The target is an acetyltransferase from Pristionchus pacificus, possibly a single domain of it.

Target sequence: MMCNILAMPVRAATIEDMSDLYEMVSELARFHKYEPEQILSREEYAKDFEDGCFNAFIAIDEETGKAAGMVICQDSFDCWKGKTMSMHQLYIRPSYRKKSYGKLLWAAVAQAAKQRGVAHLTWKTGGKNIVALALYSSVEGVSEVKNDKGLIDFKMSREGIDKFVATFHR

Starting minibinder: GYEERAFQFLDPDFDFNLRLRRLYQRLRAGEDAEEVLREIEELKRRHEEIKELYEKDGGYYDQ

Predicted complex (target, then binder):
Amino acid sequence: MMCNILAMPVRAATIEDMSDLYEMVSELARFHKYEPEQILSREEYAKDFEDGCFNAFIAIDEETGKAAGMVICQDSFDCWKGKTMSMHQLYIRPSYRKKSYGKLLWAAVAQAAKQRGVAHLTWKTGGKNIVALALYSSVEGVSEVKNDKGLIDFKMSREGIDKFVATFHR
Amino acid sequence: GYEERAFQFLDPDFDFNLRLRRLYQRLRAGEDAEEVLREIEELKRRHEEIKELYEKDGGYYDQ
Repeated sequence: MMCNILAMPVRAATIEDMSDLYEMVSELARFHKYEPEQILSREEYAKDFEDGCFNAFIAIDEETGKAAGMVICQDSFDCWKGKTMSMHQLYIRPSYRKKSYGKLLWAAVAQAAKQRGVAHLTWKTGGKNIVALALYSSVEGVSEVKNDKGLIDFKMSREGIDKFVATFHR
Repeated sequence: GYEERAFQFLDPDFDFNLRLRRLYQRLRAGEDAEEVLREIEELKRRHEEIKELYEKDGGYYDQ
């Protein structure tokens, strides 16, 4: 299925990817009508990346060689459960949509979560995003944890991470 | 396809917390406390405005 796809166009981002990442973060911010002063500068993003404040994965389209999308995630810690991981921004450039990059980026984060041995992977979605809610509800090991001001917190358990990652391996 | 809309996460709390952390770092570094605290209050106010806009628009890429 996804494990049989010929290309593996997603990888962990490095500092050399910061220009592409910042451009995509800026595109996402503009789409969501953030003013420029409401997001970090390019230099601040690069500094926080070097300091280990977040990790990212980048999708590179093999036909064009250009950045197609990205996801930003963060390692965290729970006093009782140990290591955790969360996803914060996922963005696919319009010209690269309908090529499954979103699912591949989600899978890349889940793979990293599995390799780190996290207790769970979390993310948020808007309560009016009925498409996302339907998708997440259909995935084993994913559950709604909290609903606060129209943002719904989701959690993928360790068992769910293992099963989800397995669907991308043959 | 369907996945692109479903995977348009946006977490305004994460962006807010990154900016807030830098402001607290400036405060600990001994910068003008009154000025930095004023910037913190402004950041909090703008954060609520962004969350209200996010809620109104559904917080995802619209097709």

All structures and outcomes here were predicted by computer, and none was measured in an assay.

## Design 1

The binder variant carrying P12W, R22A, E48W and E55W was predicted to bind less avidly than the template, meaning the best design so far, here the starting sequence. Neither could be placed reliably on the target, so contacts could not explain the loss.

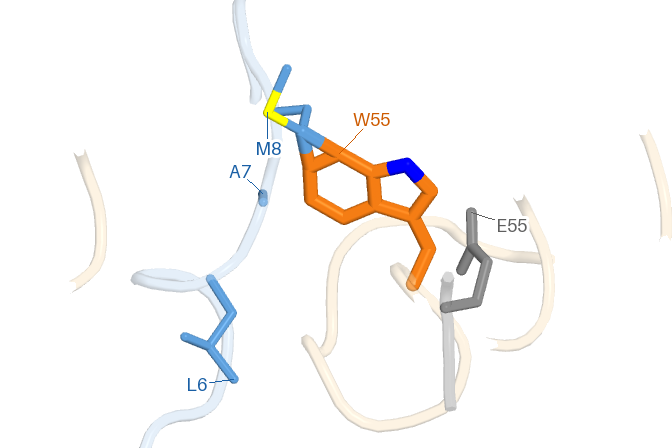
E55W near target L6, A7 and M8, with the old binder overlaid on the new pose, the old side chain gray, the new one orange and target residues blue. Each close-up shows one of several predicted models, with close polar atoms joined by dashes; only those that persist from model to model count as bonds in the text.

## Design 2

Variant Y2W showed a loss in computed affinity. The swap enlarged an aromatic side chain in the binder's opening loop, but the pose remained too uncertain to suggest a cause.

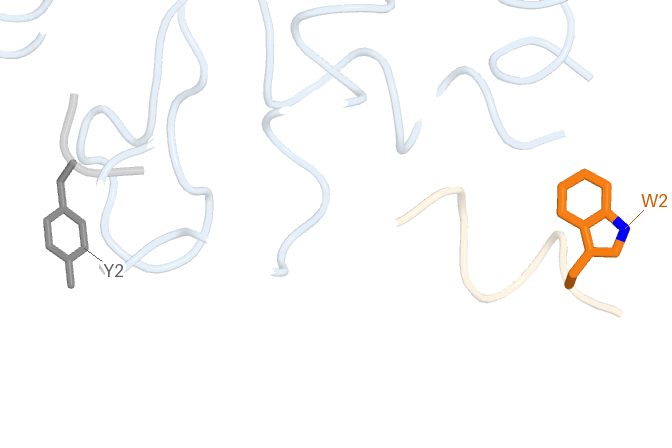
Y2W, with the old binder overlaid on the new pose and no target residue close enough to draw.

## Design 3

With R5E, L10F, G58N and Y60N, the binder was predicted to bind far better than the template. A well-defined pose emerged. On the binder's strand, F10 settled against target L28, A29, H32, Y34 and Q89, a partly aromatic patch suited to a flat ring. In the opening loop, E5 formed a salt bridge with target R97, which the old arginine might have repelled.

Binder N58, in the second helix, rested against target K128, while N60 only grazed target F31. No single swap could take the credit, and all four entered the new template.

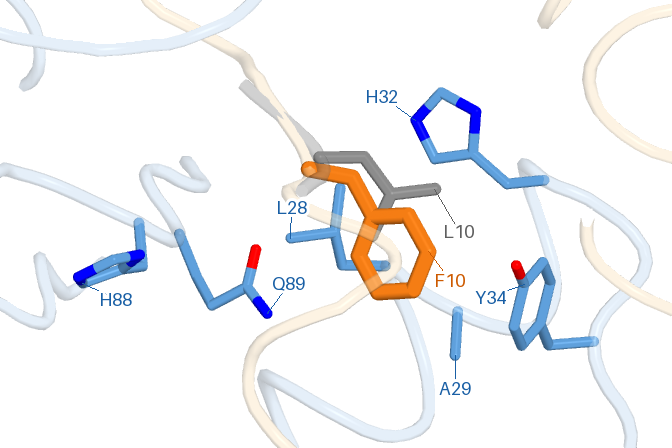
L10F among target L28, A29, H32, Y34 and Q89.

## Design 4

The F7L variant was expected to bind much less avidly than the template. Binder F7, in the opening loop, had nestled against target G102, K103, W106 and L135. Leucine reached target Y136 but lost W106, and neighboring binder A6 lost its backbone hydrogen bond to Y136. Since leucine is also hydrophobic, the site probably needed the size and shape of a ring.

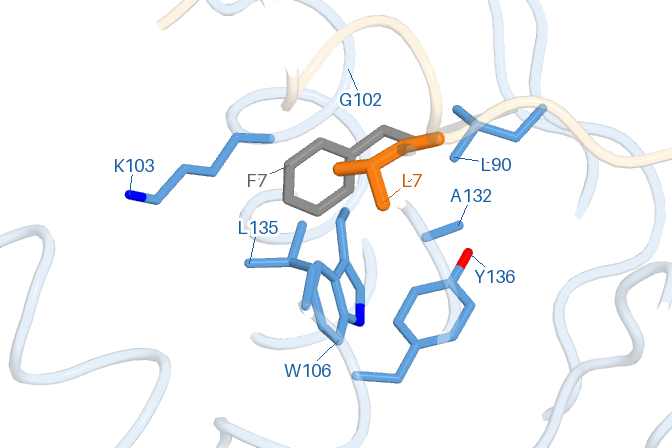
F7L beside target G102, K103, W106, L135 and Y136.

## Design 5

Combining F7E, F14H, L18M and R22L brought a large loss in predicted affinity. The binder no longer had a reliable pose. Besides removing the ring at position 7, the swaps altered three contacts of its first helix: F14 with target F54, I72, Q74 and H88, L18 with target L40, and R22's salt bridge with target D48. Placing a charge at the largely nonpolar site of F7 was a plausible cause, though any of the swaps could have contributed.

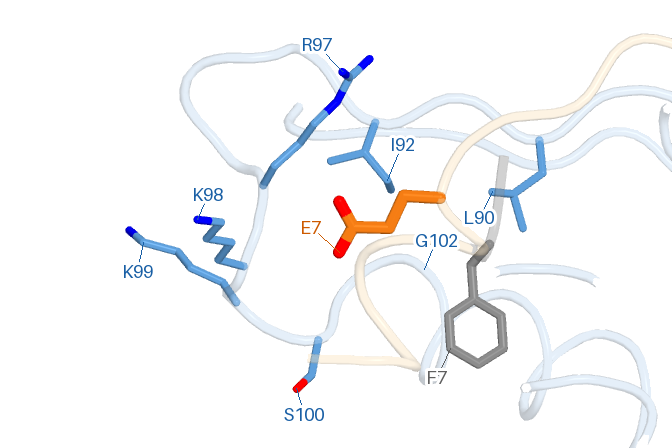
F7E near target L90, I92, R97 and G102.

## Design 6

Next to the template, the F9W variant was modelled as binding far worse. Binder F9 had paired its backbone with target strand residue L90 and also contacted M87, H88, Q89 and W123. Tryptophan preserved the pairing and reached target Y136, but left H88 and Q89. Binder D15 also lost its hold on target L40 and Y45. The larger ring may have been too bulky to let the binder seat properly.

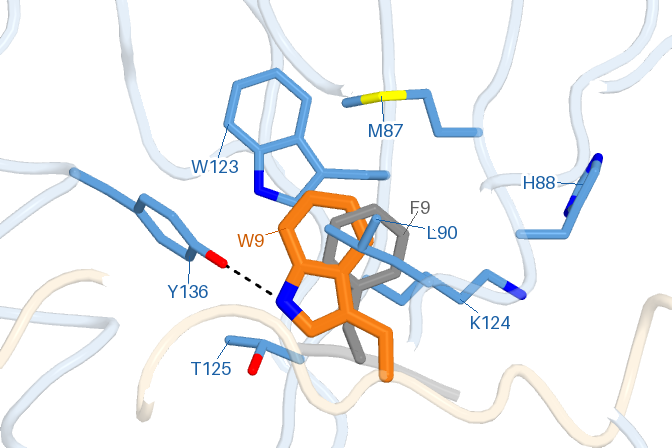
F9W among target M87, H88, L90, W123 and Y136.

## Design 7

The D57E variant was predicted to bind more avidly than the template. In the binder's second helix, D57 had already formed a salt bridge with target K33. Glutamate kept the bridge, added packing against that lysine, and hydrogen bonded through its backbone to target K128. Its extra methylene probably let the charges pair while the backbone sat more favorably. This design became the template.

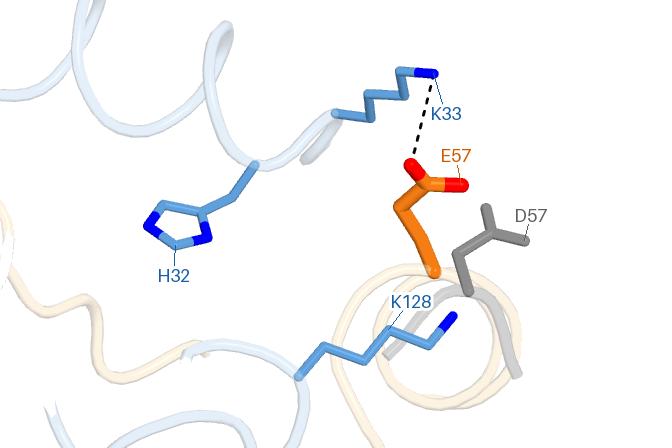
D57E near target H32, K33 and K128.

## Design 8

For F9W, R22E, N58R and G59P together, the computed result was a steep drop in affinity. Binder W9 again lost target H88 and Q89. R22E traded the salt bridge with target D48 for a like charge near target E44. Binder R58 gave up the asparagine's hydrogen bonds to target H32 and leaned on K128, while P59, an awkward residue for a helix, made no lasting contact. F9W had been costly alone, so the harm from the others was unclear.

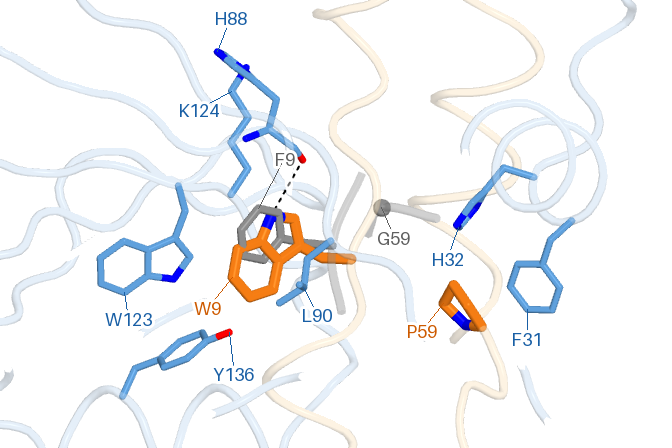
F9W and G59P, with target F31, H32, H88, L90 and W123.

## Design 9

The variant with E4D, A6P, D15N and I50R was predicted to bind worse than the template. In the binder's opening loop, D4 gained a salt bridge with target R97 but lost a hydrogen bond to G102. Binder P6, lacking an amide hydrogen, lost the backbone bond to target Y136 and made one to N129.

Binder N15 kept target Y45 but released L40, and R50 shifted from target E35 to K33. With gains and losses so mixed, the contacts singled out no cause.

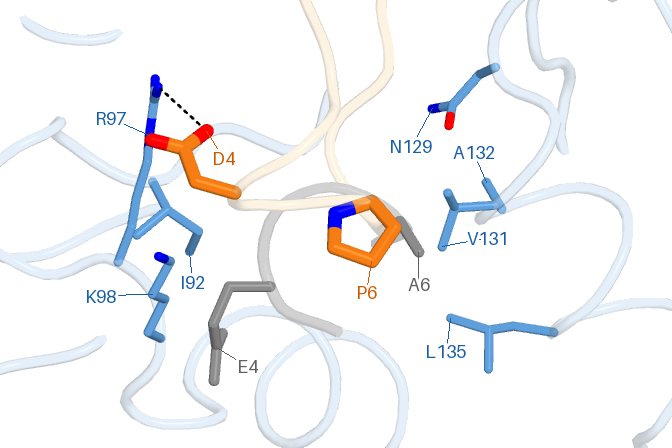
A6P and E4D, with target R97, N129, V131, A132 and L135.

## Design 10

The variant carrying E4Y, D13N, R46I and G59V was expected to bind much less avidly than the template. Binder Y4 lay against target R97 and K98 without the hydrogen bond to G102, and N13 lost the aspartate's salt bridge with target K124. Binder position 46 only brushed target Q38 before and after, while V59 pressed against target K149. Removing two acids from beside basic target residues plausibly contributed.

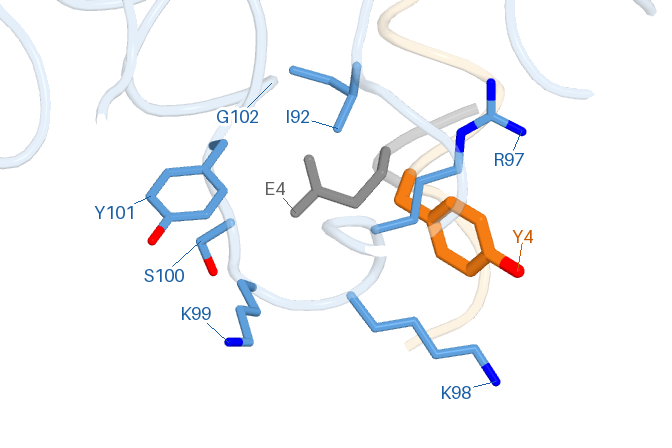
E4Y near target I92, R97, K98 and G102.

## Design 11

Variant G59Y showed a loss in modelled affinity. Binder G59, at the end of the second helix, had skimmed target G127, K128, K149, G150 and L151. Tyrosine added packing against K149, but binder P12 and I50 lost packing with target Y34 and E35, respectively. Proline and valine had also appeared here in losing designs, suggesting that glycine's small size or flexibility helped the binder fit.

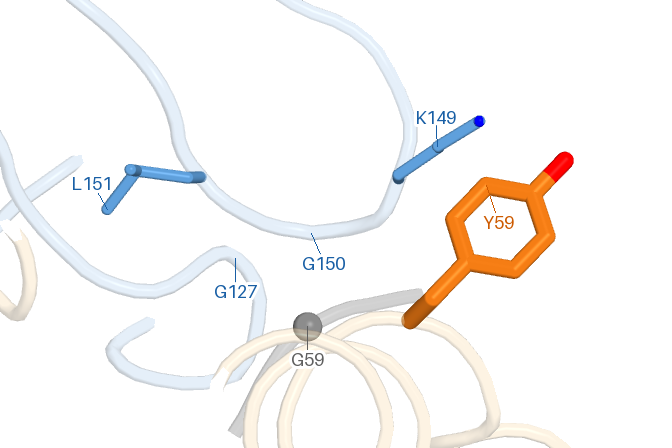
G59Y beside target G127, K149, G150 and L151.

## Design 12

With D15N, R19V, E57T and Y61F, predicted binding was far worse than the template's. Binder N15 lost target L40 and Y45. Nearby, V19 touched only target I39, giving up the arginine's salt bridge with E44 and hydrogen bonds to the Q38 and I39 backbone. Binder T57 lost the bridge to target K33, and F61 moved from target K149 to H32 and K33. Stripping polar contacts from both helices probably explained much of the drop.

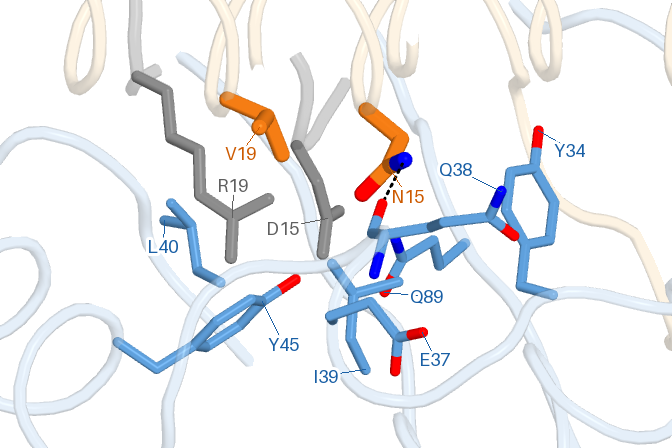
D15N and R19V near target Q38, I39, L40 and Y45.

## Design 13

The F7Y variant was predicted to bind about as well as the template, which was retained. Tyrosine kept the ring's contacts with target G102, K103, W106 and L135. Set beside F7L, this suggested that the ring mattered and an added hydroxyl was simply tolerated.

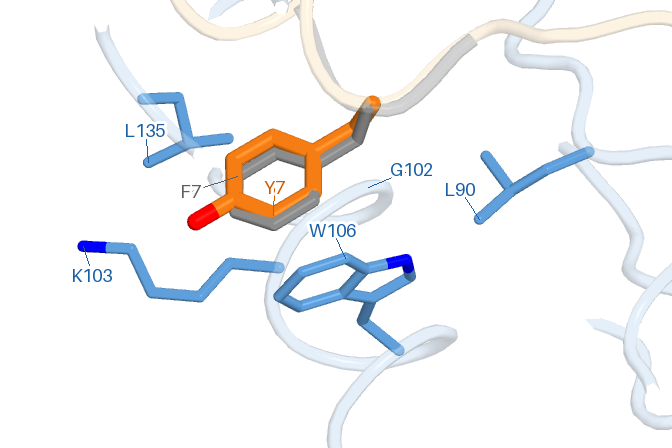
F7Y against target G102, K103, W106 and L135.

## Design 14

Variant I50R left computed affinity essentially unchanged, and the template stood. In the binder's second helix, I50 had touched target Y34, E35 and Q38. Arginine kept Y34 and Q38, exchanged E35 for K33, and hydrogen bonded to the target's H32 backbone. Binder P12 meanwhile lost target Y34, so gains and losses may have cancelled.

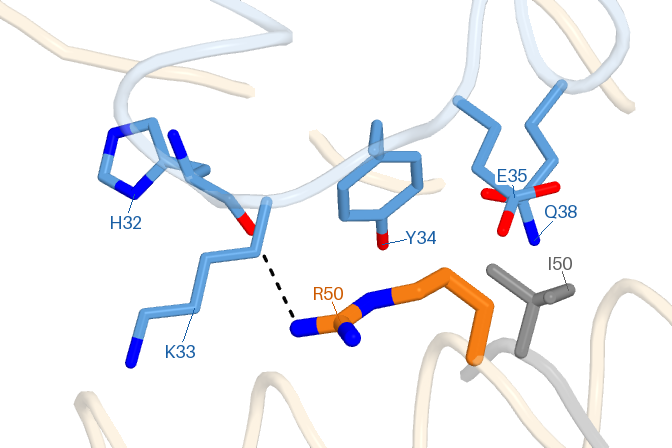
I50R beside target H32, K33, Y34, E35 and Q38.

## Design 15

Next to the template, the variant with F7K, Q8Y, E57R and N58D was modelled as binding far worse. Its pose became uncertain. The swaps removed the ring at binder position 7, replaced Q8, which had hydrogen bonded to target R97, and altered N58, the partner of target H32. They also put a positive charge where binder E57 had paired with target K33. Each was a possible cause.

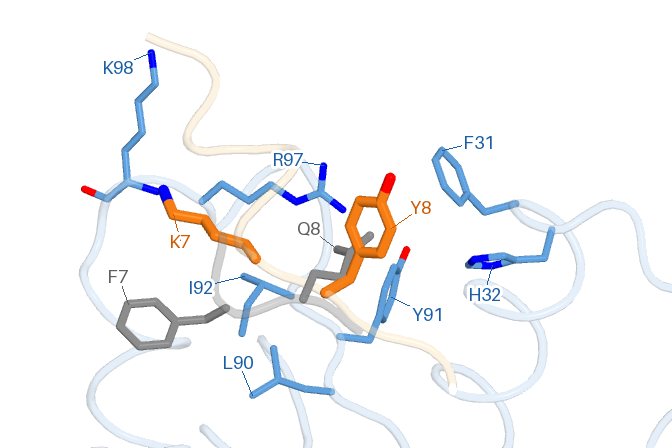
Q8Y and F7K, with target L90, Y91, I92 and R97.

## Design 16

The variant combining E4D, F7Y, I50R and E55L was predicted to bind more avidly than the template. Binder D4 kept target R97 and G102, added I92 and S100, and hydrogen bonded to the Y101 backbone, as suits a short acid beside a loop. Binder Y7 gained a backbone hydrogen bond to target W106, and R50 again bonded to the target's H32 backbone. Elsewhere, binder Y2 engaged target A134 and L135.

In the second helix, binder L55 touched target K149 and L151 as glutamate had, perhaps better matching their hydrocarbon portions. F7Y and I50R had been neutral alone, which pointed to E4D, E55L or the combination, although E4D had also featured in the weaker design 9. All four swaps were kept.

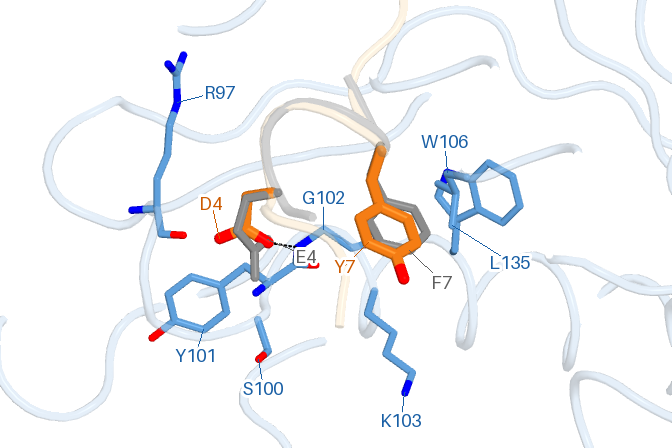
E4D and F7Y, with target R97, S100, Y101, G102, W106 and L135.

## What the predictions favor

Design 16 was the best overall, with predicted binding far above that of the starting sequence.

Final sequence: GYEDEAYQFFDPDFDFNLRLRRLYQRLRAGEDAEEVLREIEELKRRHEERKELYLKENGNYDQ

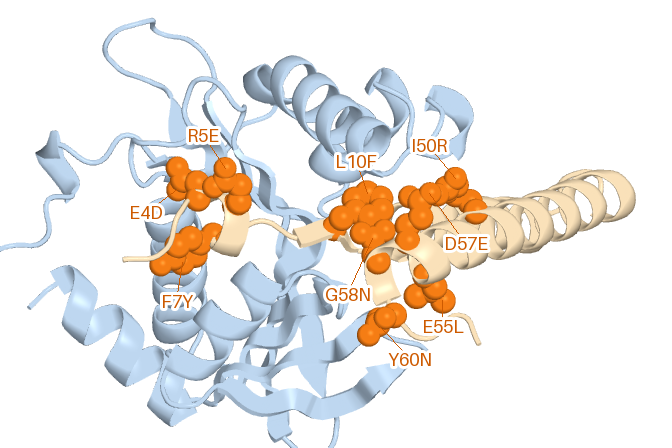
The final complex, with the target pale blue, the binder pale orange and side chains that differ from the start as orange spheres.

The predictions favored a binder strand paired with target H88 and L90 and supported by aromatic side chains. Single swaps gave the firmest evidence: phenylalanine or tyrosine at binder position 7 against target W106, and phenylalanine at position 9 beside target W123. Binder F10 near target Y34 and F14 near target F54 extended this core, though neither was tested alone.

Around the core, the models favored complementary charges. Binder acids at 4 and 5 lay by target R97, those at 11 and 13 by K124, and glutamate outperformed aspartate at 57 by K33. Binder R19 and R22 met the target's acidic E44 and D48 patch, while D15 hydrogen bonded to target L40 and Y45. Binder position 50 accepted isoleucine or arginine.

The clearest predicted liabilities in the binder were leucine at 7, tryptophan at 9 and tyrosine in place of glycine at 59. Charges at 7 and broken salt bridges also looked worth avoiding, though that evidence came only from combined swaps.